Substitutions in an antibody Fv directed at a PqqD family protein

The target was a PqqD family protein from Bradymonas sediminis.

Target sequence: MRETPMTENLFPRDAVFSIREDLVVEQVDDEFLVLDLRGNEYFGLNAVARHIWAAIDAGDSLAAIADSVCERFEVERERAATDVADFIANLLEQRLVSRVDA

Starting Fv, with VH and VL each numbered sequentially: VH: QVQLQHSGGGLEQPGGSLRISCAASGFTVSDYAMSWVRQAPGKGLQWVSTIKQNSREKHYADSVRGRFTVSRDTSKNMVYLQMNSLRVEDTALYYCVKQSYFTFFWGQGTLVTVSS VL: DIQMTQSPATLSVSPGETVTLSCRASQSINMDVAWYRHKAGQAPMILVSGDLRLASGAPARFSGSGYGTEFTLTITSLQSEDFAVYYCLQKRKLLFTFGQGTKVEVK

In silico complex, binder last:
Amino acid sequence: MRETPMTENLFPRDAVFSIREDLVVEQVDDEFLVLDLRGNEYFGLNAVARHIWAAIDAGDSLAAIADSVCERFEVERERAATDVADFIANLLEQRLVSRVDA
Amino acid sequence: QVQLQHSGGGLEQPGGSLRISCAASGFTVSDYAMSWVRQAPGKGLQWVSTIKQNSREKHYADSVRGRFTVSRDTSKNMVYLQMNSLRVEDTALYYCVKQSYFTFFWGQGTLVTVSS
Amino acid sequence: DIQMTQSPATLSVSPGETVTLSCRASQSINMDVAWYRHKAGQAPMILVSGDLRLASGAPARFSGSGYGTEFTLTITSLQSEDFAVYYCLQKRKLLFTFGQGTKVEVK
């Protein structure tokens, strides 16, 4: 479980990310799946992950994504910021997204 | 509480210059795309310019490209629109807009009038 | 630019009526549309977000639908504050573009 991000900054607030081009998102019944054709793998997106994914794809900054999660899911701002940063850090580690330089 | 306060509007002659400003509170301007939208008298809304977050990427409507420059000053939490070579058709109420995919927040606008 | 065309240009109705406003995009924008209510002298108010959901703080009498190039905003049981100009906005590709607006006025 990650500590409150009040004293920790993994990324600048205005950081922007892009999703790897060869990832395919499909809706199967009520589930959203991301297909990684390189590794012949797939994984599901829960409601919060789906929201973050759409915002990343639209080019929103980390801060804007966190704010939208806070508003949509009625969670505390610090928790939203931590969860979004953790989610994106995991995507970066898995090389599913990359940071967009200015 | 998010607020966008405009200043700098006024009357100018064709060919003149004017800088309008937007002071933001409740958020940091570099965290969001910031846009200018205008409404000319008796007309609809027109998206004029956008400055994207954390980048120097700027977008302009064809009608203003080369004449208008959008910028921001993060230390003052301000967004600016420098309007040069003004034309009568630039007369409008200009809005500053805080922009993300799920929400847009608008200020109250500032009036720019261009007439001889 | 992606052109947004709204219809009708003006709608004369009485309070309490249900109305549907239309918006057509010149190319597919999937569901990347937003709807605004704009009263003179005030900032535009967002009603429906780009995922066709009711925006936070918007009255429940508003709903949006559509995909691709055809979009609608429905207002059930019009209230006095609903007599205003309504805009659709495409937010698929910069620069974003508005429709020309639909004026809803009292009959």

Every structure and binding effect described here was a computational prediction, not a measurement.

The first candidate had tyrosine in place of VL Asp51, a CDR-L2 residue with no steady target contact. When this substitution was introduced into the starting design, the initial parent, predicted binding declined sharply. No reliable pose emerged, so contacts could not explain the loss, though the ring may have been too bulky for the site.

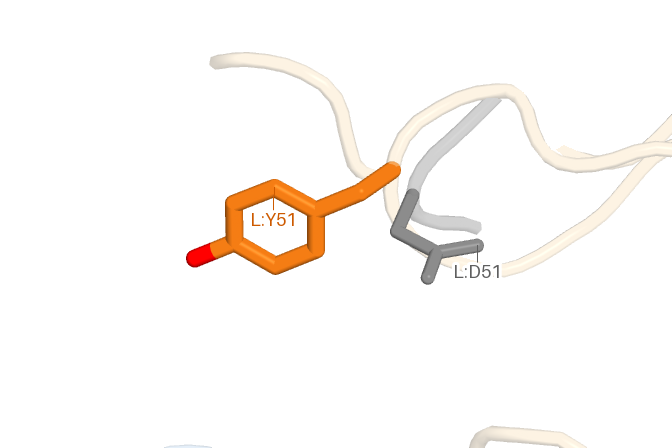
Tyrosine in place of VL Asp51, laid onto the parent's pose, with the old side chain gray and the new one orange; target residues, blue in these close-ups, were too distant to be drawn. Only one of the repeated predictions is pictured each time, with dashes for its possible hydrogen bonds; a bond that most other predictions lack is treated as absent in the text.

Tryptophan was next put in place of VH Phe102, which lay in CDR-H3 against target His51. With this substitution applied, binding was predicted to be greatly reduced. The complex could not be modelled with confidence; the larger indole perhaps fitted poorly against the target helix.

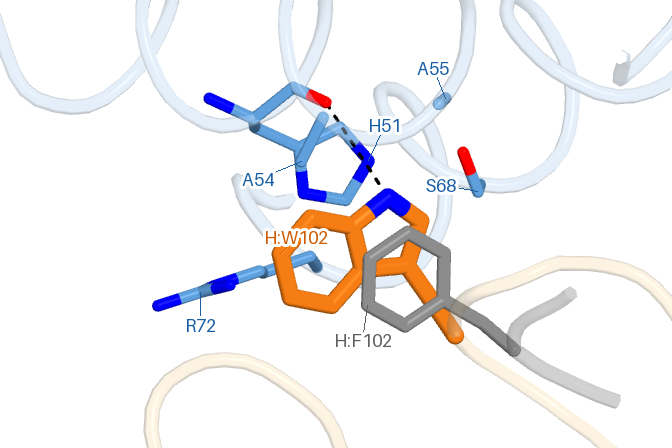
Tryptophan in place of VH Phe102, with target His51, Ala54, Ala55, Ser68 and Arg72.

Leucine was tried in place of VH Tyr32, a CDR-H1 residue that rested on target Ala64 and hydrogen-bonded to target Asp67. This candidate underperformed the parent by a wide computed margin. Its placement was uncertain, plausibly because leucine offered neither a flat ring nor a hydroxyl for the carboxylate.

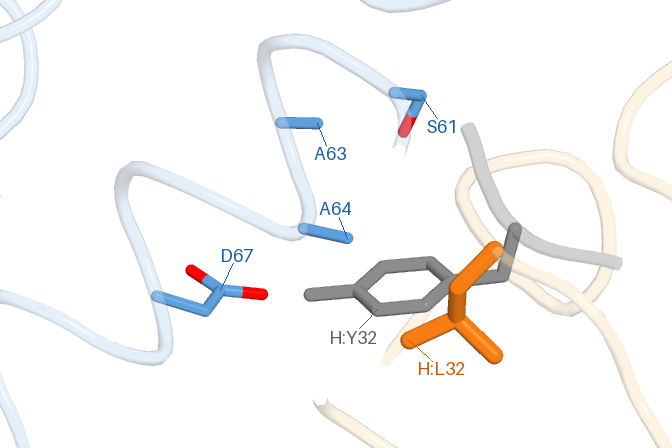
Leucine in place of VH Tyr32, with target Ser61, Ala63, Ala64 and Asp67.

Another candidate had isoleucine in place of VH Asp31, Tyr101 and Thr103. Asp31 had formed a salt bridge with target Arg13, touched Ala63 and bonded through its backbone to Ser61. Tyr101 had covered target Ala58, with a backbone hydrogen bond to Asp60, while Thr103 only grazed target Glu71. The combination was predicted to be highly detrimental to binding. No dependable pose resulted. Losing the charge pair or the ring could have been responsible, but the effects were inseparable.

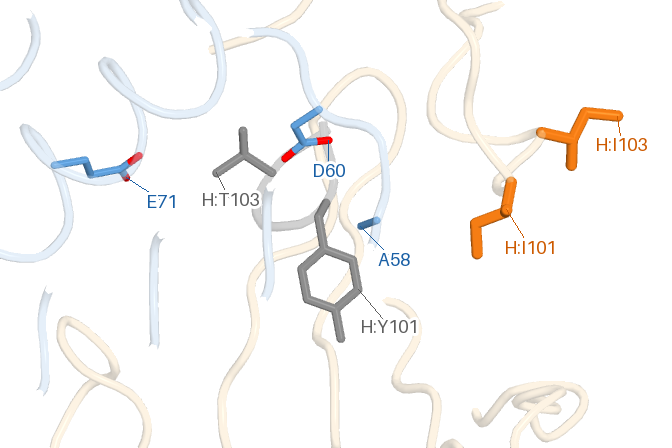
Isoleucine in place of VH Tyr101 and Thr103, laid onto the parent's pose, with target Ala58, Asp60 and Glu71.

Tyrosine in place of VH Ser30, which brushed target Asp14, was combined with methionine in place of VH Tyr32 and asparagine in place of VH Tyr101, the rings over target Ala64 and Ala58. With these in place, the modelled target was engaged far worse than by the parent. The binder found no settled position, possibly for want of those rings, although no single substitution could be blamed.

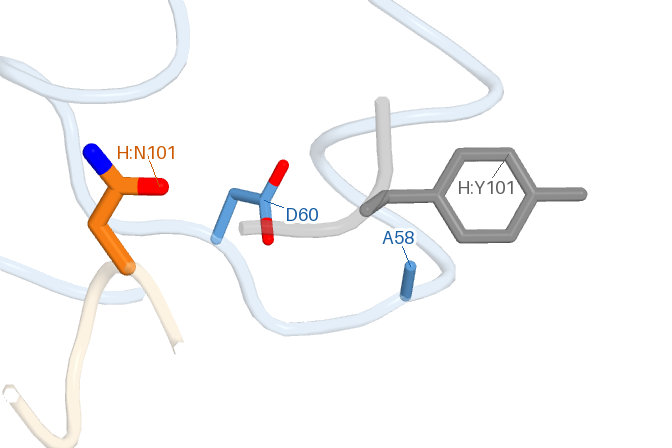
Asparagine in place of VH Tyr101, laid onto the parent's pose, with target Ala58 and Asp60.

Aspartate was then put in place of VH Phe104, which sat at the base of CDR-H3 without lasting target contact. When it was introduced, predicted binding improved greatly, and this candidate became the parent. Asp104 also stayed clear of the target. However, VH Tyr32 gained a hydrogen bond to target Arg13 and packing against Ala63 and Asp67, while VH Asp31 lost its touch on Ala63. The effect was presumably indirect: an aspartate here often pairs with a basic residue at the start of the loop, in this case VH Lys98, and may have steadied its shape.

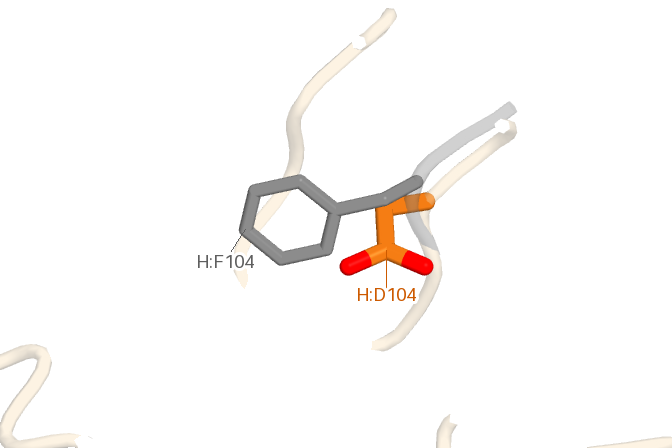
Aspartate in place of VH Phe104, with no target residue near enough to be drawn.

The next candidate carried threonine in place of VH Ser55, arginine in place of VH Tyr101 and tryptophan in place of VH Phe102. In the new parent, Ser55 touched target Ala102, Tyr101 lay on target Ala54 and Ala58, and Phe102 met target His51, Ala54, Ala55 and Ser68. With the three applied, expected binding was greatly reduced. No trustworthy pose was obtained. A charged arginine seemed ill suited to the alanine patch, but its share of the loss was unknown.

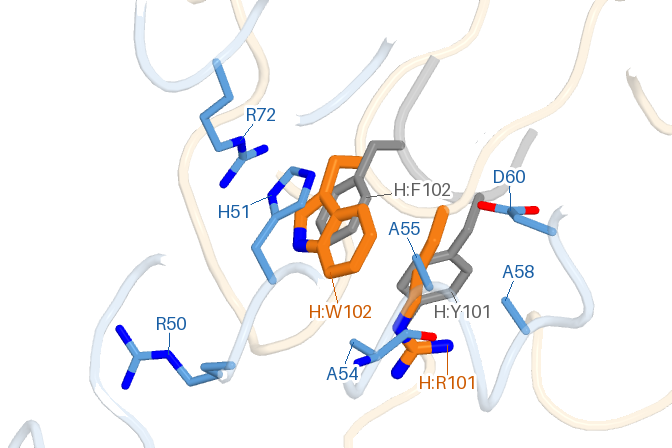
Arginine in place of VH Tyr101 and tryptophan in place of VH Phe102, with target residues including His51, Ala54, Ala55, Ala58 and Asp60.

Tryptophan in place of VH Phe102, the ring beside target His51 and Ala55, was also tested alone on this parent. The candidate plainly underperformed the parent in the prediction. The indole kept contact with target His51, Ala54 and Ser68 and hydrogen-bonded to the His51 backbone, but no longer reached Ala55. The added bond apparently did not make up for a poorer fit.

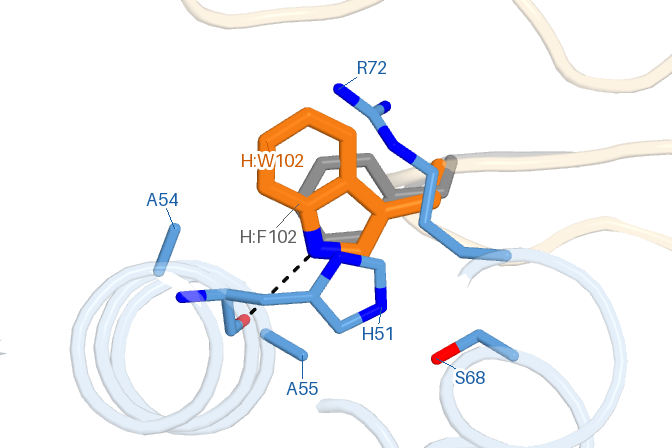
Tryptophan in place of VH Phe102 in the Asp104 parent, with target His51, Ala54, Ala55, Ser68 and Arg72.

Asparagine in place of VH Tyr32 was combined with glutamate in place of VL Met31 and tyrosine in place of VL Asp51. Tyr32 had bonded to target Arg13 and Asp67 and covered Ala63 and Ala64, Met31 had no steady partner, and Asp51 in this parent formed a salt bridge with target Arg50. The set was computed to be strongly detrimental to binding. The pose shifted, and VH Phe102 left target Ser68. Asn32 scarcely reached target Ala64 and Asp67, and Glu31 made no steady contact. Tyr51 leaned on target Arg50 and Ala54 and bonded to the His51 backbone, which probably could not offset the polar contacts lost overall.

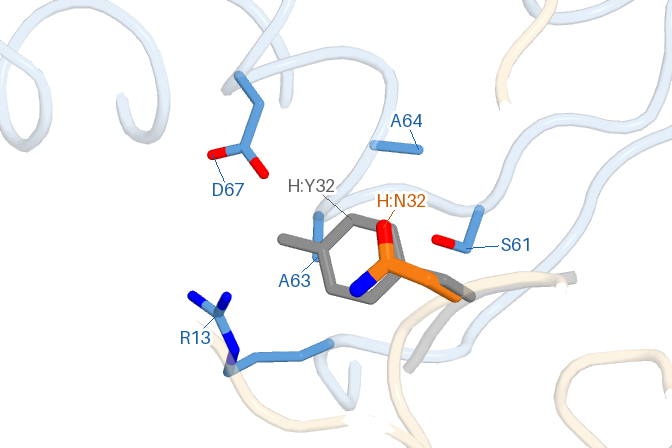
Asparagine in place of VH Tyr32, with target Arg13, Ser61, Ala63, Ala64 and Asp67.

A further candidate had isoleucine in place of VH Ser100, lysine in place of VL Arg53 and alanine in place of VL Ser56. Ser100 had skimmed target Asp60 and Ala64, Arg53 had lain against the like-charged target Arg72, and Ser56 had touched target Glu71. With these in place, the target was predicted to be engaged plainly better, and the candidate became the parent. Ile100 packed against target Ala64 and Asp67, Lys53 stayed on Arg72 but neared the positive Arg50, and Ala56 still met Glu71. VH Thr103 gained a hydrogen bond to target Glu71, while VH Phe102 lost Ser68. Fuller packing at VH position 100 was a plausible cause, though it was not isolated.

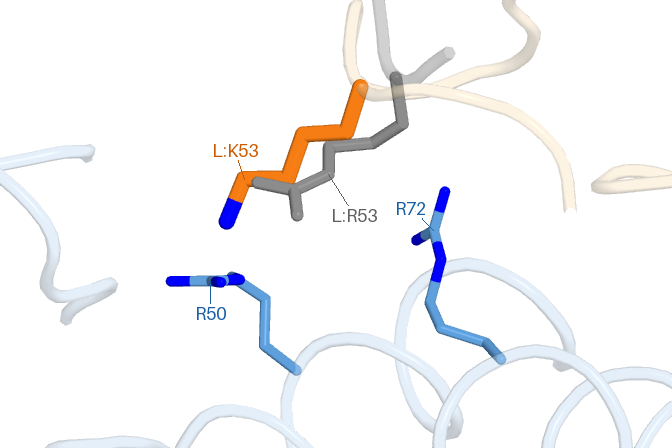
Lysine in place of VL Arg53, with target Arg50 and Arg72.

Histidine in place of VH Asn54 was then joined with leucine in place of VH Phe102 and isoleucine in place of VL Ala56. Asn54 had bonded to the backbone of target Asp14, Phe102 had covered target His51, Ala54 and Ala55, and Ala56 had adjoined target Glu71. When these were introduced, predicted binding declined steeply. His54 bonded to target Asp14 and touched Ala102, Ile56 spread over target Ser68, Glu71 and Arg72, and Leu102 moved to Arg72. VH Tyr101 slid from target Ala58 to His51 and Ala55, and VH Thr103 lost its bond to Glu71. The substitutions together seemed to have displaced CDR-H3.

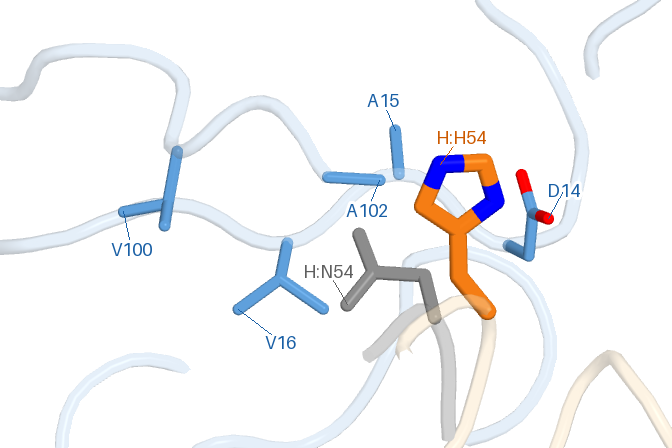
Histidine in place of VH Asn54, with target Asp14, Ala15, Val16, Val100 and Ala102.

Glycine was tried in place of VH Tyr101, which lay on target Ala58 and bonded through its backbone to Asp60. With this substitution applied, modelled binding was severely reduced. No credible pose remained. Glycine retained the backbone groups, so the likely cost was the missing ring, perhaps with added loop flexibility.

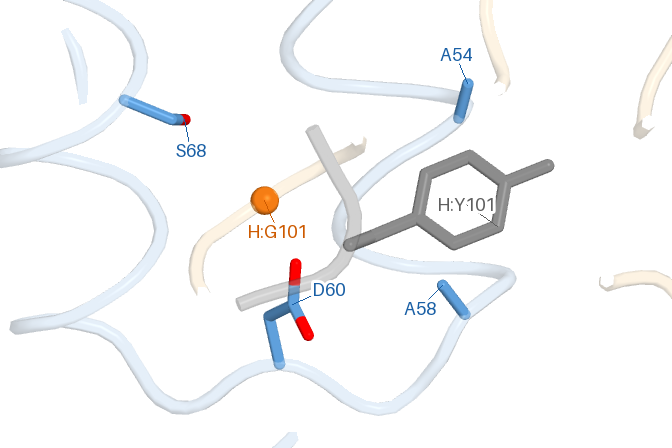
Glycine in place of VH Tyr101, with target Ala54, Ala58, Asp60 and Ser68.

Arginine was restored in place of VL Lys53, which touched target Arg72 near Arg50. This candidate was predicted to perform like the parent, which was retained. Arg53 kept the Arg72 contact and added a hydrogen bond to target His51, but sat close to both positive charges, so the effects may have cancelled. The earlier gain therefore probably owed more to VH Ile100, VL Ala56 or both.

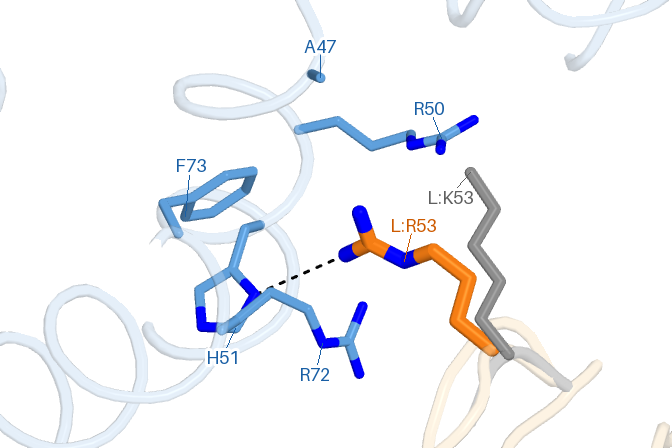
Arginine in place of VL Lys53, with target Ala47, Arg50, His51, Arg72 and Phe73.

Serine was put in place of VH Lys52, a CDR-H2 residue in faint contact with target Gly59. The substitution was predicted to be very detrimental to binding. The pose became unreliable, a result that so light a contact did not explain. The lysine may have supported the neighboring loops or complemented the acidic surface nearby.

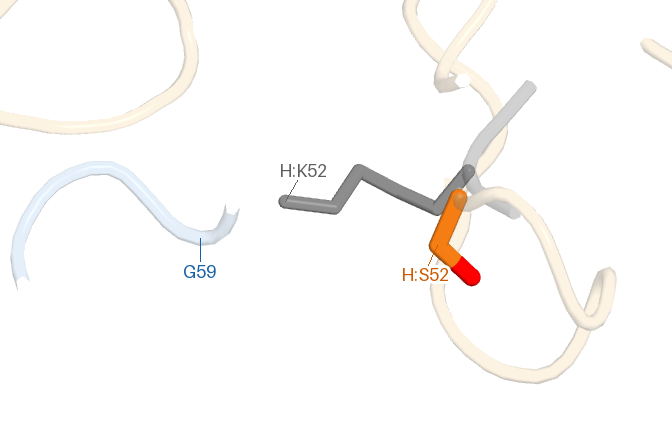
Serine in place of VH Lys52, with target Gly59.

Methionine was tested in place of VH Tyr101, the ring on target Ala58 beside Asp60. With it in place, the target was expected to be engaged far worse than by the parent. No convincing complex formed. Taken with the glycine result, this suggested that the site needed a rigid aromatic face, which a flexible hydrophobic chain could not supply.

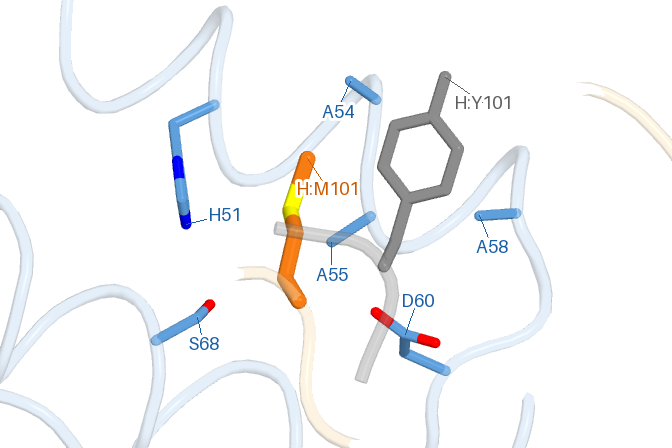
Methionine in place of VH Tyr101, with target His51, Ala54, Ala55, Ala58, Asp60 and Ser68.

The best design overall carried VH Ile100 and Asp104 with VL Lys53 and Ala56. It had a confidently modelled interface and was predicted to bind far better than the starting Fv.

Final sequence: VH: QVQLQHSGGGLEQPGGSLRISCAASGFTVSDYAMSWVRQAPGKGLQWVSTIKQNSREKHYADSVRGRFTVSRDTSKNMVYLQMNSLRVEDTALYYCVKQIYFTDFWGQGTLVTVSS VL: DIQMTQSPATLSVSPGETVTLSCRASQSINMDVAWYRHKAGQAPMILVSGDLKLAAGAPARFSGSGYGTEFTLTITSLQSEDFAVYYCLQKRKLLFTFGQGTKVEVK

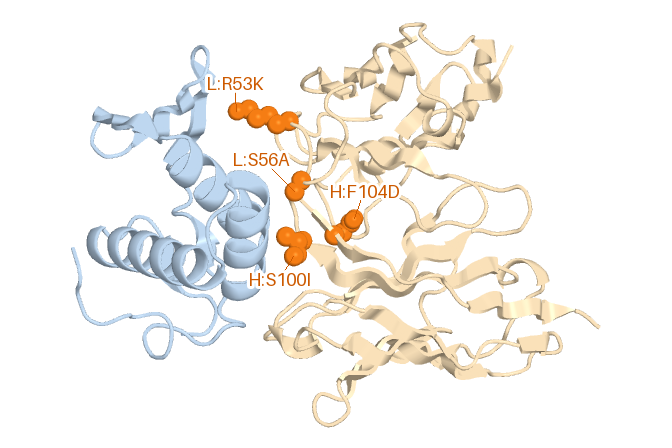
The whole final complex, with the target pale blue, the binder pale orange and the side chains that differed from the start as orange spheres.

The predictions favored aromatic rings on the target's alanine-rich helices: VH Tyr101 on Ala58, VH Phe102 on His51, Ala54 and Ala55, and VH Tyr32 on Ala63 and Ala64, where its hydroxyl could also bond to Arg13 and Asp67. Branched hydrophobic VH Ile100 packed alongside. Complementary charges bordered this core, pairing VH Asp31 with target Arg13, VH Lys98 with target Asp67 and VL Asp51 with target Arg72. Polar VH Gln53, Asn54 and Thr103 bonded to target Gly59, Asp14 and Glu71, respectively. Aspartate was preferred at VH position 104 despite making no steady contact, and VL position 53 accepted lysine or arginine. The predictions disfavored nonaromatic replacements for either tyrosine, tryptophan at VH position 102, serine at VH position 52 and tyrosine at VL position 51.